Biochemist: The target is the DUF1292 domain-containing protein from the Bacillus cereus group.

Target sequence: MRFDYLEIGKKYCIEITDVDGNEEEIYGIYEGVVEHNPKSIGYSFKIDGHSCAFNEEEIDDIDFAE

Starting minibinder: NHFANLAALGGKPLSPTERFVVYFNAKFMLKIIEEDRDAGRISPEVYEERRSVLEQVLAAAKPQPVLKPSKEAREILESLLQ

Modelled complex:
Amino acid sequence: MRFDYLEIGKKYCIEITDVDGNEEEIYGIYEGVVEHNPKSIGYSFKIDGHSCAFNEEEIDDIDFAE
Amino acid sequence: NHFANLAALGGKPLSPTERFVVYFNAKFMLKIIEEDRDAGRISPEVYEERRSVLEQVLAAAKPQPVLKPSKEAREILESLLQ
Repeated sequence: MRFDYLEIGKKYCIEITDVDGNEEEIYGIYEGVVEHNPKSIGYSFKIDGHSCAFNEEEIDDIDFAE
Repeated sequence: NHFANLAALGGKPLSPTERFVVYFNAKFMLKIIEEDRDAGRISPEVYEERRSVLEQVLAAAKPQPVLKPSKEAREILESLLQ
């Protein structure tokens, strides 16, 4: 897994490219892996109070928030 | 609780962050049902039903370009309507 260093409960800066092609940085608290089936693994973050799951392919990078 | 965010799209206005979260949660769910179909865990009929709902969610959550005509463009359009 590309992001195996993430710790549950820590705040990260998630770098993604949105649907318009704009690079965005968003902050979220890591909630762990969501594994619905063997090929559908998601990285879940709490973003402004909402749980958001990303496919690994959707994430450009994840940096420490501090 | 990722599904609760999808349910919030039922015609309610969404904040920019809510739209972002819903968009990516819907994309994650599309990957899940595609794999479930490919593995035979759901029927093609069930897959199409779920995909249709998720595509509507994606369309509703996708950021729309806000076309705010410049003052000049607005004045031109108004003159054409006379």

Structural biologist: All the structures and binding effects here are computed rather than measured, so they may be mistaken.

Biochemist: The first trial gives the binder valine in place of Glu18 and proline in place of Lys27. What happens?

Structural biologist: The modelled interaction gets much weaker. Glu18 rests against the target's His50, and Lys27 forms a salt bridge with its Glu58. The variant has no reliable placement. Proline may disrupt the binder's first helix, though the two effects can't be separated.

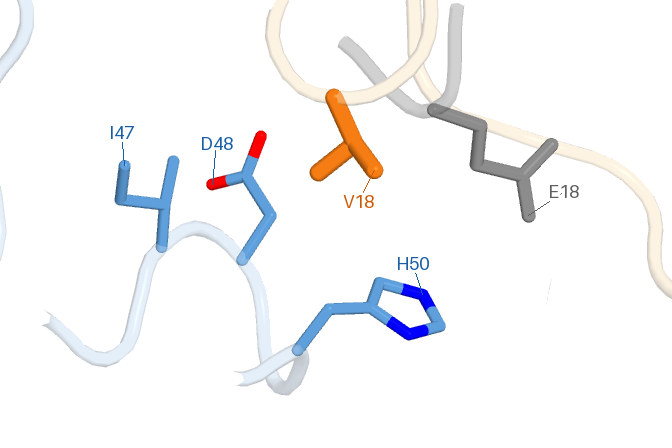
Valine (orange) in place of binder Glu18 (gray), with target Ile47, Asp48 and His50 (blue). Dashes in these pictures mark polar contacts in a single prediction; the description keeps to bonds found in a majority of the models.

Biochemist: What about serine in place of Asn25 and glutamine in place of Glu35?

Structural biologist: That comes out behind in the prediction. Asn25 hydrogen-bonds to the target backbone at Ser51 and Ala53, while Glu35 meets target Asn37 and Lys39. Serine may be too short to reach that backbone, but the new arrangement is uncertain.

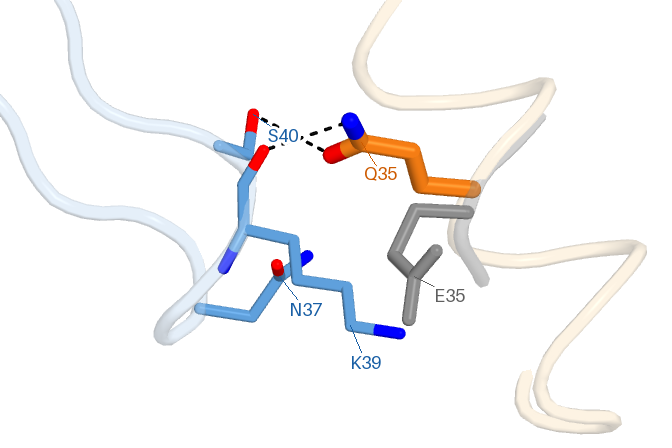
Glutamine in place of Glu35, with target Asn37, Lys39 and Ser40.

Biochemist: And leucine in place of Phe24, with arginine in place of Lys27?

Structural biologist: The predicted effect is strongly negative. Phe24 lies against target Ile16, Phe54 and Glu58, the last also being Lys27's partner. Leucine might fill this largely hydrophobic patch less well than a ring, although there is no dependable pose to check.

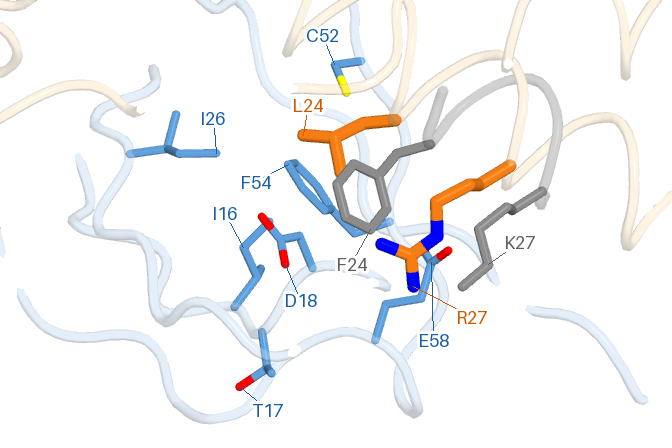
Leucine in place of Phe24 and arginine in place of Lys27, with target Ile16, Phe54 and Glu58.

Biochemist: Tyrosine in place of Asn5 and tryptophan in place of Phe28?

Structural biologist: The pair is predicted to weaken binding. Asn5, in a loop, only grazes target His50 and Ser51, whereas Phe28 nestles against target Val34, Ile41, Gly42 and Ala53. Either larger residue could crowd the interface, but their contacts are unresolved.

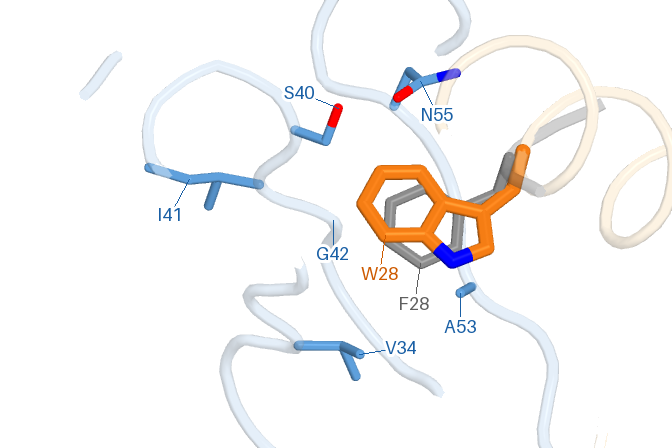
Tryptophan in place of Phe28, with target Val34, Ile41, Gly42 and Ala53.

Biochemist: How does alanine in place of Lys12 fare?

Structural biologist: It comes out about level in the prediction. Neither residue at this loop position keeps contact with the target, and the starting design remains the incumbent.

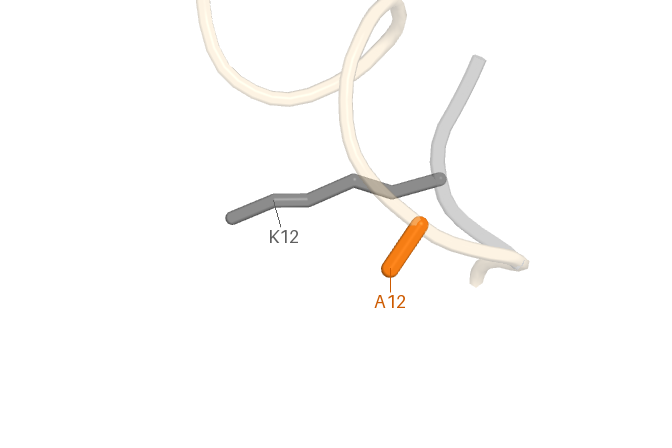
Alanine in place of Lys12, with no target residue close enough to draw.

Biochemist: Lysine in place of His2, together with glutamine in place of Asn25?

Structural biologist: The modelled interaction gets weaker. His2 hydrogen-bonds to target Ser44 and touches its Val34, Ser51, Cys52 and Ala53. The variant can't be placed with confidence. Lysine may fit poorly there, or glutamine's extra length may misalign the amide that bonds to the target backbone.

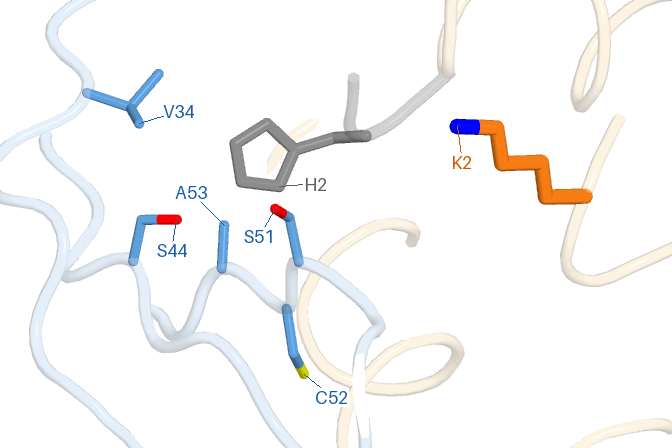
Lysine in place of His2, laid onto the earlier pose, with target Val34, Ser44 and Cys52.

Biochemist: What does arginine in place of Glu35 do?

Structural biologist: The predicted effect is roughly neutral. Arginine keeps contact with target Asn37 and trades Lys39 for His36, while binder His2 loses its hydrogen bond and some packing. A negative charge seems dispensable here, but the change isn't kept.

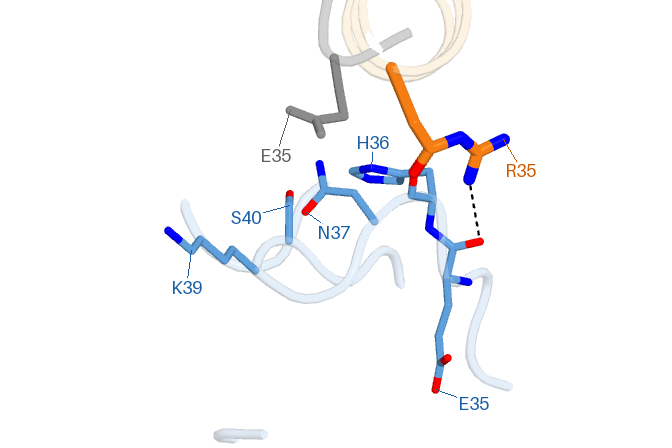
Arginine in place of binder Glu35, with target His36, Asn37 and Lys39.

Biochemist: And tyrosine in place of Thr17?

Structural biologist: It is predicted to weaken binding. Thr17, on the first helix, just brushes target Ile47 and Asp48. There may be too little room for a ring, though no trustworthy pose shows that.

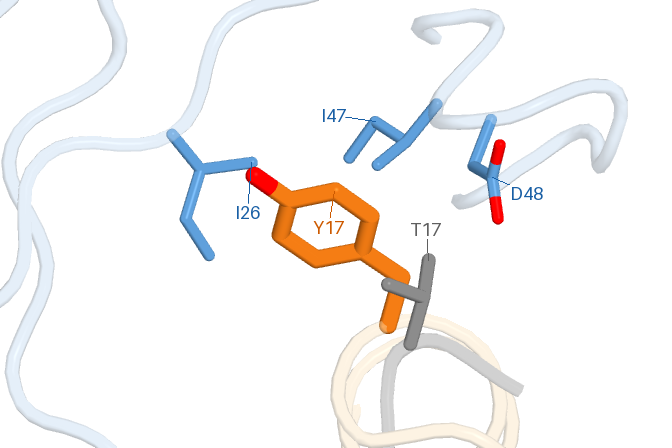
Tyrosine in place of Thr17, with target Ile26, Ile47 and Asp48.

Biochemist: Lysine in place of Arg41?

Structural biologist: The modelled interaction stays about the same, so the incumbent stands. This loop position loses its faint contact with target Asn37 and Pro38. Binder Glu35 gains hydrogen bonds to target Asn37 and Ser40, perhaps offsetting contacts lost by binder Phe28 and Asp36.

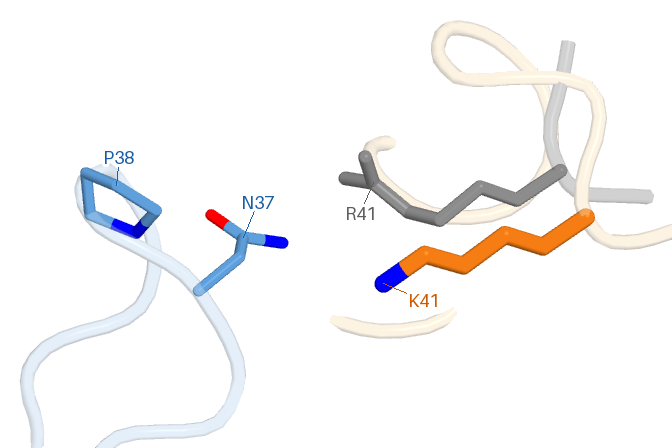
Lysine in place of Arg41, with target Asn37 and Pro38.

Biochemist: What about phenylalanine in place of Tyr23?

Structural biologist: Predicted binding is essentially unchanged. Both rings lean on target Val19, suggesting that the hydroxyl adds little. Tyrosine stays.

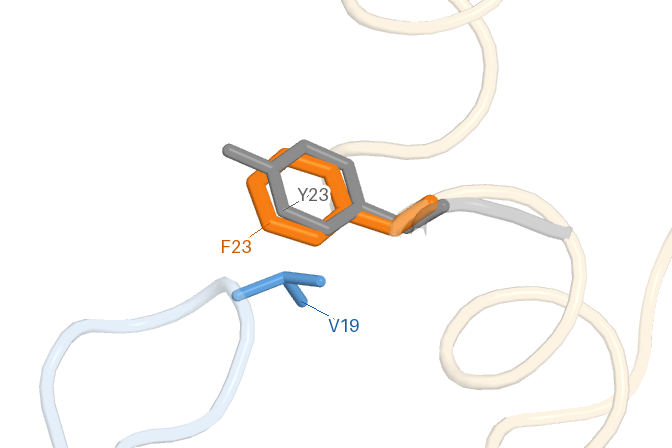
Phenylalanine in place of Tyr23, with target Val19.

Biochemist: Arginine in place of Lys27, with alanine in place of Phe28?

Structural biologist: This comes out ahead in the prediction and becomes the incumbent. Arg27 keeps the salt bridge to target Glu58 and adds a backbone hydrogen bond with target Asn55. Ala28 gives up most of the ring's contacts, while binder Phe20 and Phe24 both reach target Asp18. The helix may settle differently, but neither change can take the credit alone.

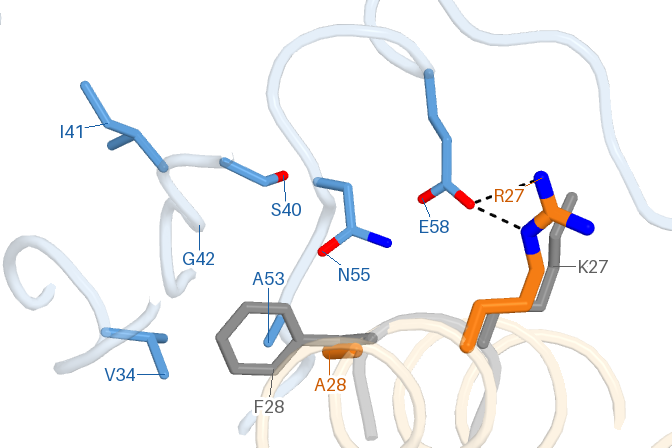
Arginine in place of Lys27 and alanine in place of Phe28, with target Ala53, Asn55 and Glu58.

Biochemist: Valine in place of Phe20 and leucine in place of Tyr23?

Structural biologist: That falls far behind in the prediction. In the incumbent, Phe20 spans target Ile16, Asp18, Ile26, Cys52 and Phe54, and Tyr23 covers target Val19. Shrinking both may remove too much hydrophobic surface, and no clear binding arrangement emerges.

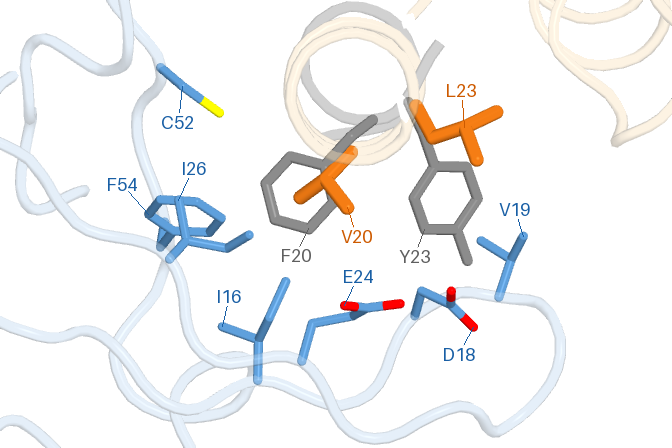
Valine in place of Phe20 and leucine in place of Tyr23, with target Ile16, Val19, Ile26 and Phe54.

Biochemist: How about glycine in place of Pro63?

Structural biologist: The modelled interaction gets much stronger, and the change is carried forward. Pro63 skims target Asp20, glycine makes no lasting contact, and binder Asn25 gains contact with target Cys52. That hardly explains so large an effect. Possibly a more flexible loop lets the helices seat better.

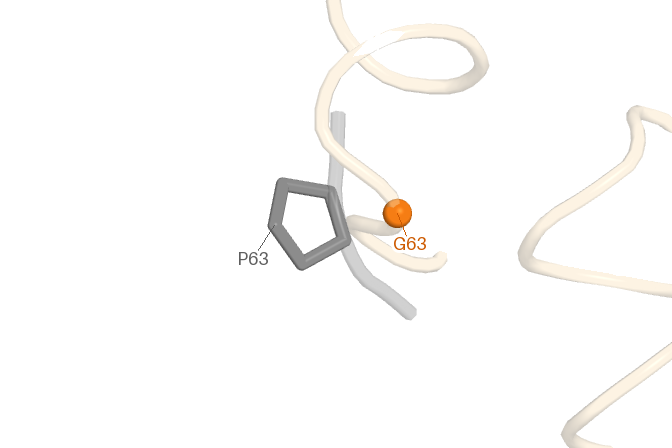
Glycine in place of Pro63, with the old binder laid onto the new pose and no target residue near enough to draw.

Biochemist: Isoleucine in place of Val21 and serine in place of Ala28?

Structural biologist: The predicted effect is negligible. Ile21 keeps valine's contacts with target His50 and Cys52 and adds Ile47, while Ser28 sits more firmly against target Ala53. Extra contacts need not bring a benefit, and neither change is kept.

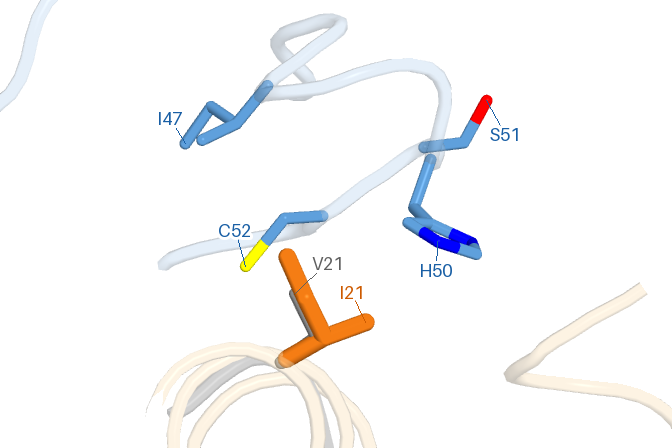
Isoleucine in place of Val21, with target Ile47, His50 and Cys52.

Biochemist: Isoleucine in place of Phe20 and phenylalanine in place of Ala28?

Structural biologist: Together they are predicted to strengthen binding, giving a new incumbent. Ile20 retains only target Ile26, but the restored Phe28 covers target Val34, Ser40, Ile41, Gly42 and Ala53. Binder Asp36 regains its hydrogen bond to target Asn37, while Arg27 loses its bond with target Asn55. The gains plausibly outweigh the losses, though isoleucine's own effect is unknown.

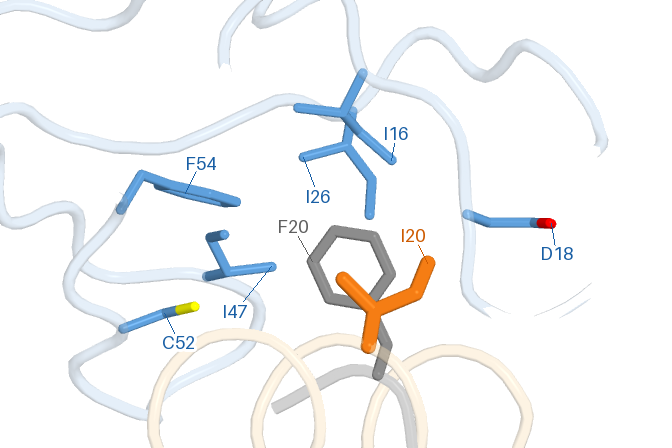
Isoleucine in place of Phe20, with target Ile16, Ile26 and Phe54.

Biochemist: Histidine in place of Arg41 and phenylalanine in place of Leu80?

Structural biologist: The prediction is about even, and the incumbent stays. His41 loses arginine's contact with target Asn37. On the third helix, Phe80 makes only glancing contact around target His50, much as leucine does.

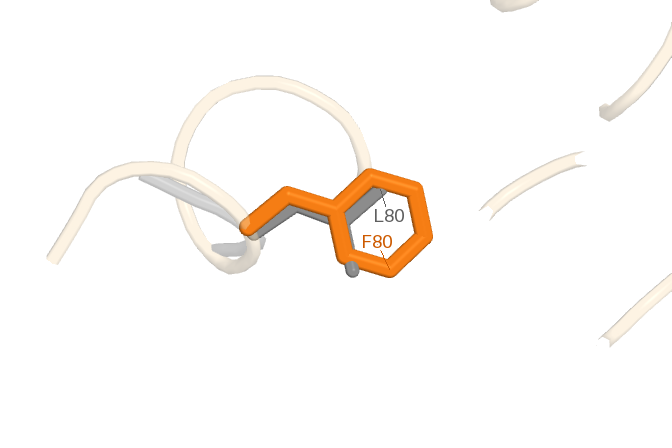
Phenylalanine in place of Leu80, with no target residue close enough to show.

Biochemist: Glutamine in place of Arg19 and histidine in place of Leu81?

Structural biologist: These are predicted to weaken binding greatly. In the incumbent, Arg19 forms a salt bridge with target Asp20, and Leu81 lies against target His50 and makes a backbone hydrogen bond with it. Neither replacement holds on to the target, so either loss, or both, could be responsible.

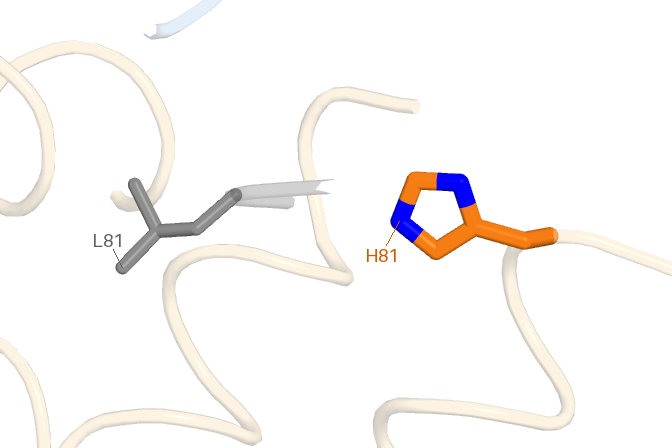
Histidine in place of Leu81, with the old binder laid onto the new pose and no target residue drawn.

Biochemist: And histidine in place of Leu80?

Structural biologist: The predicted effect is negative. The light touch on target His50 disappears, as does neighbouring Leu81's backbone hydrogen bond to it. Since phenylalanine appears tolerated, a hydrophobic residue here may help position the end of this helix.

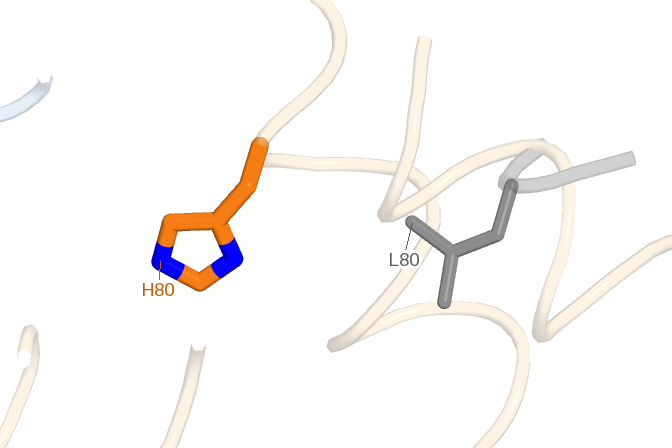
Histidine in place of Leu80, with the old binder laid onto the new pose and no target residue drawn.

Biochemist: Alanine in place of Val21 and lysine in place of Phe24?

Structural biologist: The modelled interaction gets far weaker. Val21 contacts target His50 and Cys52, and Phe24 contacts target Ile16, Phe54 and Glu58. The variant's placement is unreliable, but trimming one hydrophobic side chain and putting a charge at the other probably suits this nonpolar patch poorly.

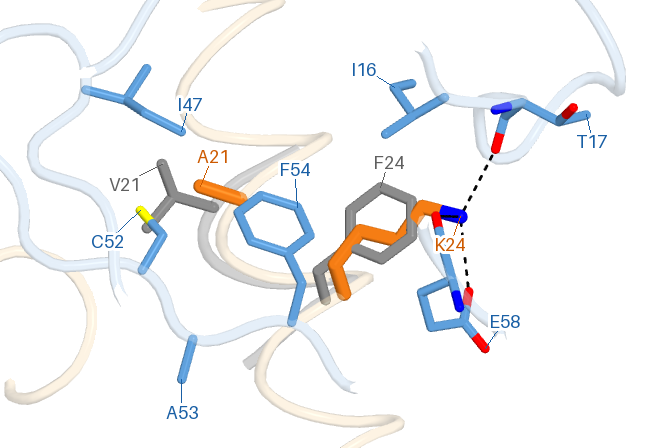
Alanine in place of Val21 and lysine in place of Phe24, with target Ile16, Cys52 and Phe54.

Biochemist: Which design is best overall?

Structural biologist: The one with isoleucine in place of Phe20, arginine in place of Lys27 and glycine in place of Pro63. It comes out far ahead of the start in the prediction, with a confidently modelled interface.

Final sequence: NHFANLAALGGKPLSPTERIVVYFNARFMLKIIEEDRDAGRISPEVYEERRSVLEQVLAAAKGQPVLKPSKEAREILESLLQ

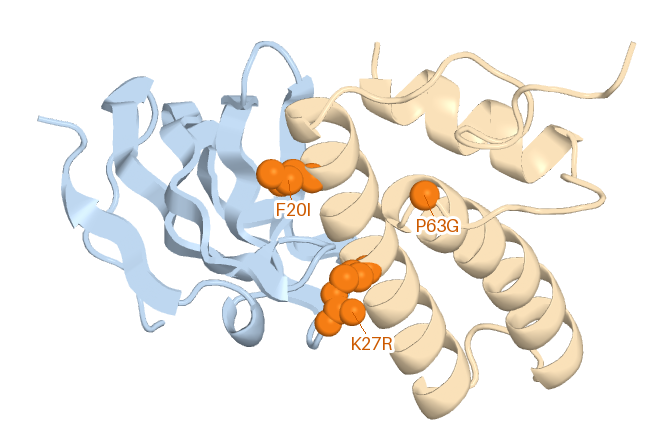
The final complex, with the target pale blue, the binder pale orange and side chains that differ from the start as orange spheres.

Biochemist: So what does this target want from a binder?

Structural biologist: The predictions favor a helix that lays a hydrophobic face across the target's strands. That means an aromatic ring at binder position 24 against target Ile16 and Phe54, valine or isoleucine at 21 by target His50 and Cys52, and a ring at 23 over target Val19. Position 20 accepts phenylalanine or isoleucine. Position 28 holds phenylalanine in the best design, although small residues are accommodated alongside Phe20 and Arg27.

Around that face, they favor binder Asn25 bonding to the target backbone, and positive side chains at 19, 27 and 31 opposite target Asp20, Glu58 and Glu57, respectively. Beyond the first helix, they favor glycine at 63 and hydrophobic residues at 80 and 81.

They argue against tyrosine at 17 and histidine at 80. More tentatively, because these changes come in pairs, they also disfavor proline within the first helix, tryptophan at 28, shrinking 20 and 23 together, and replacing the binder's Arg19, Phe24, Asn25 or Leu81.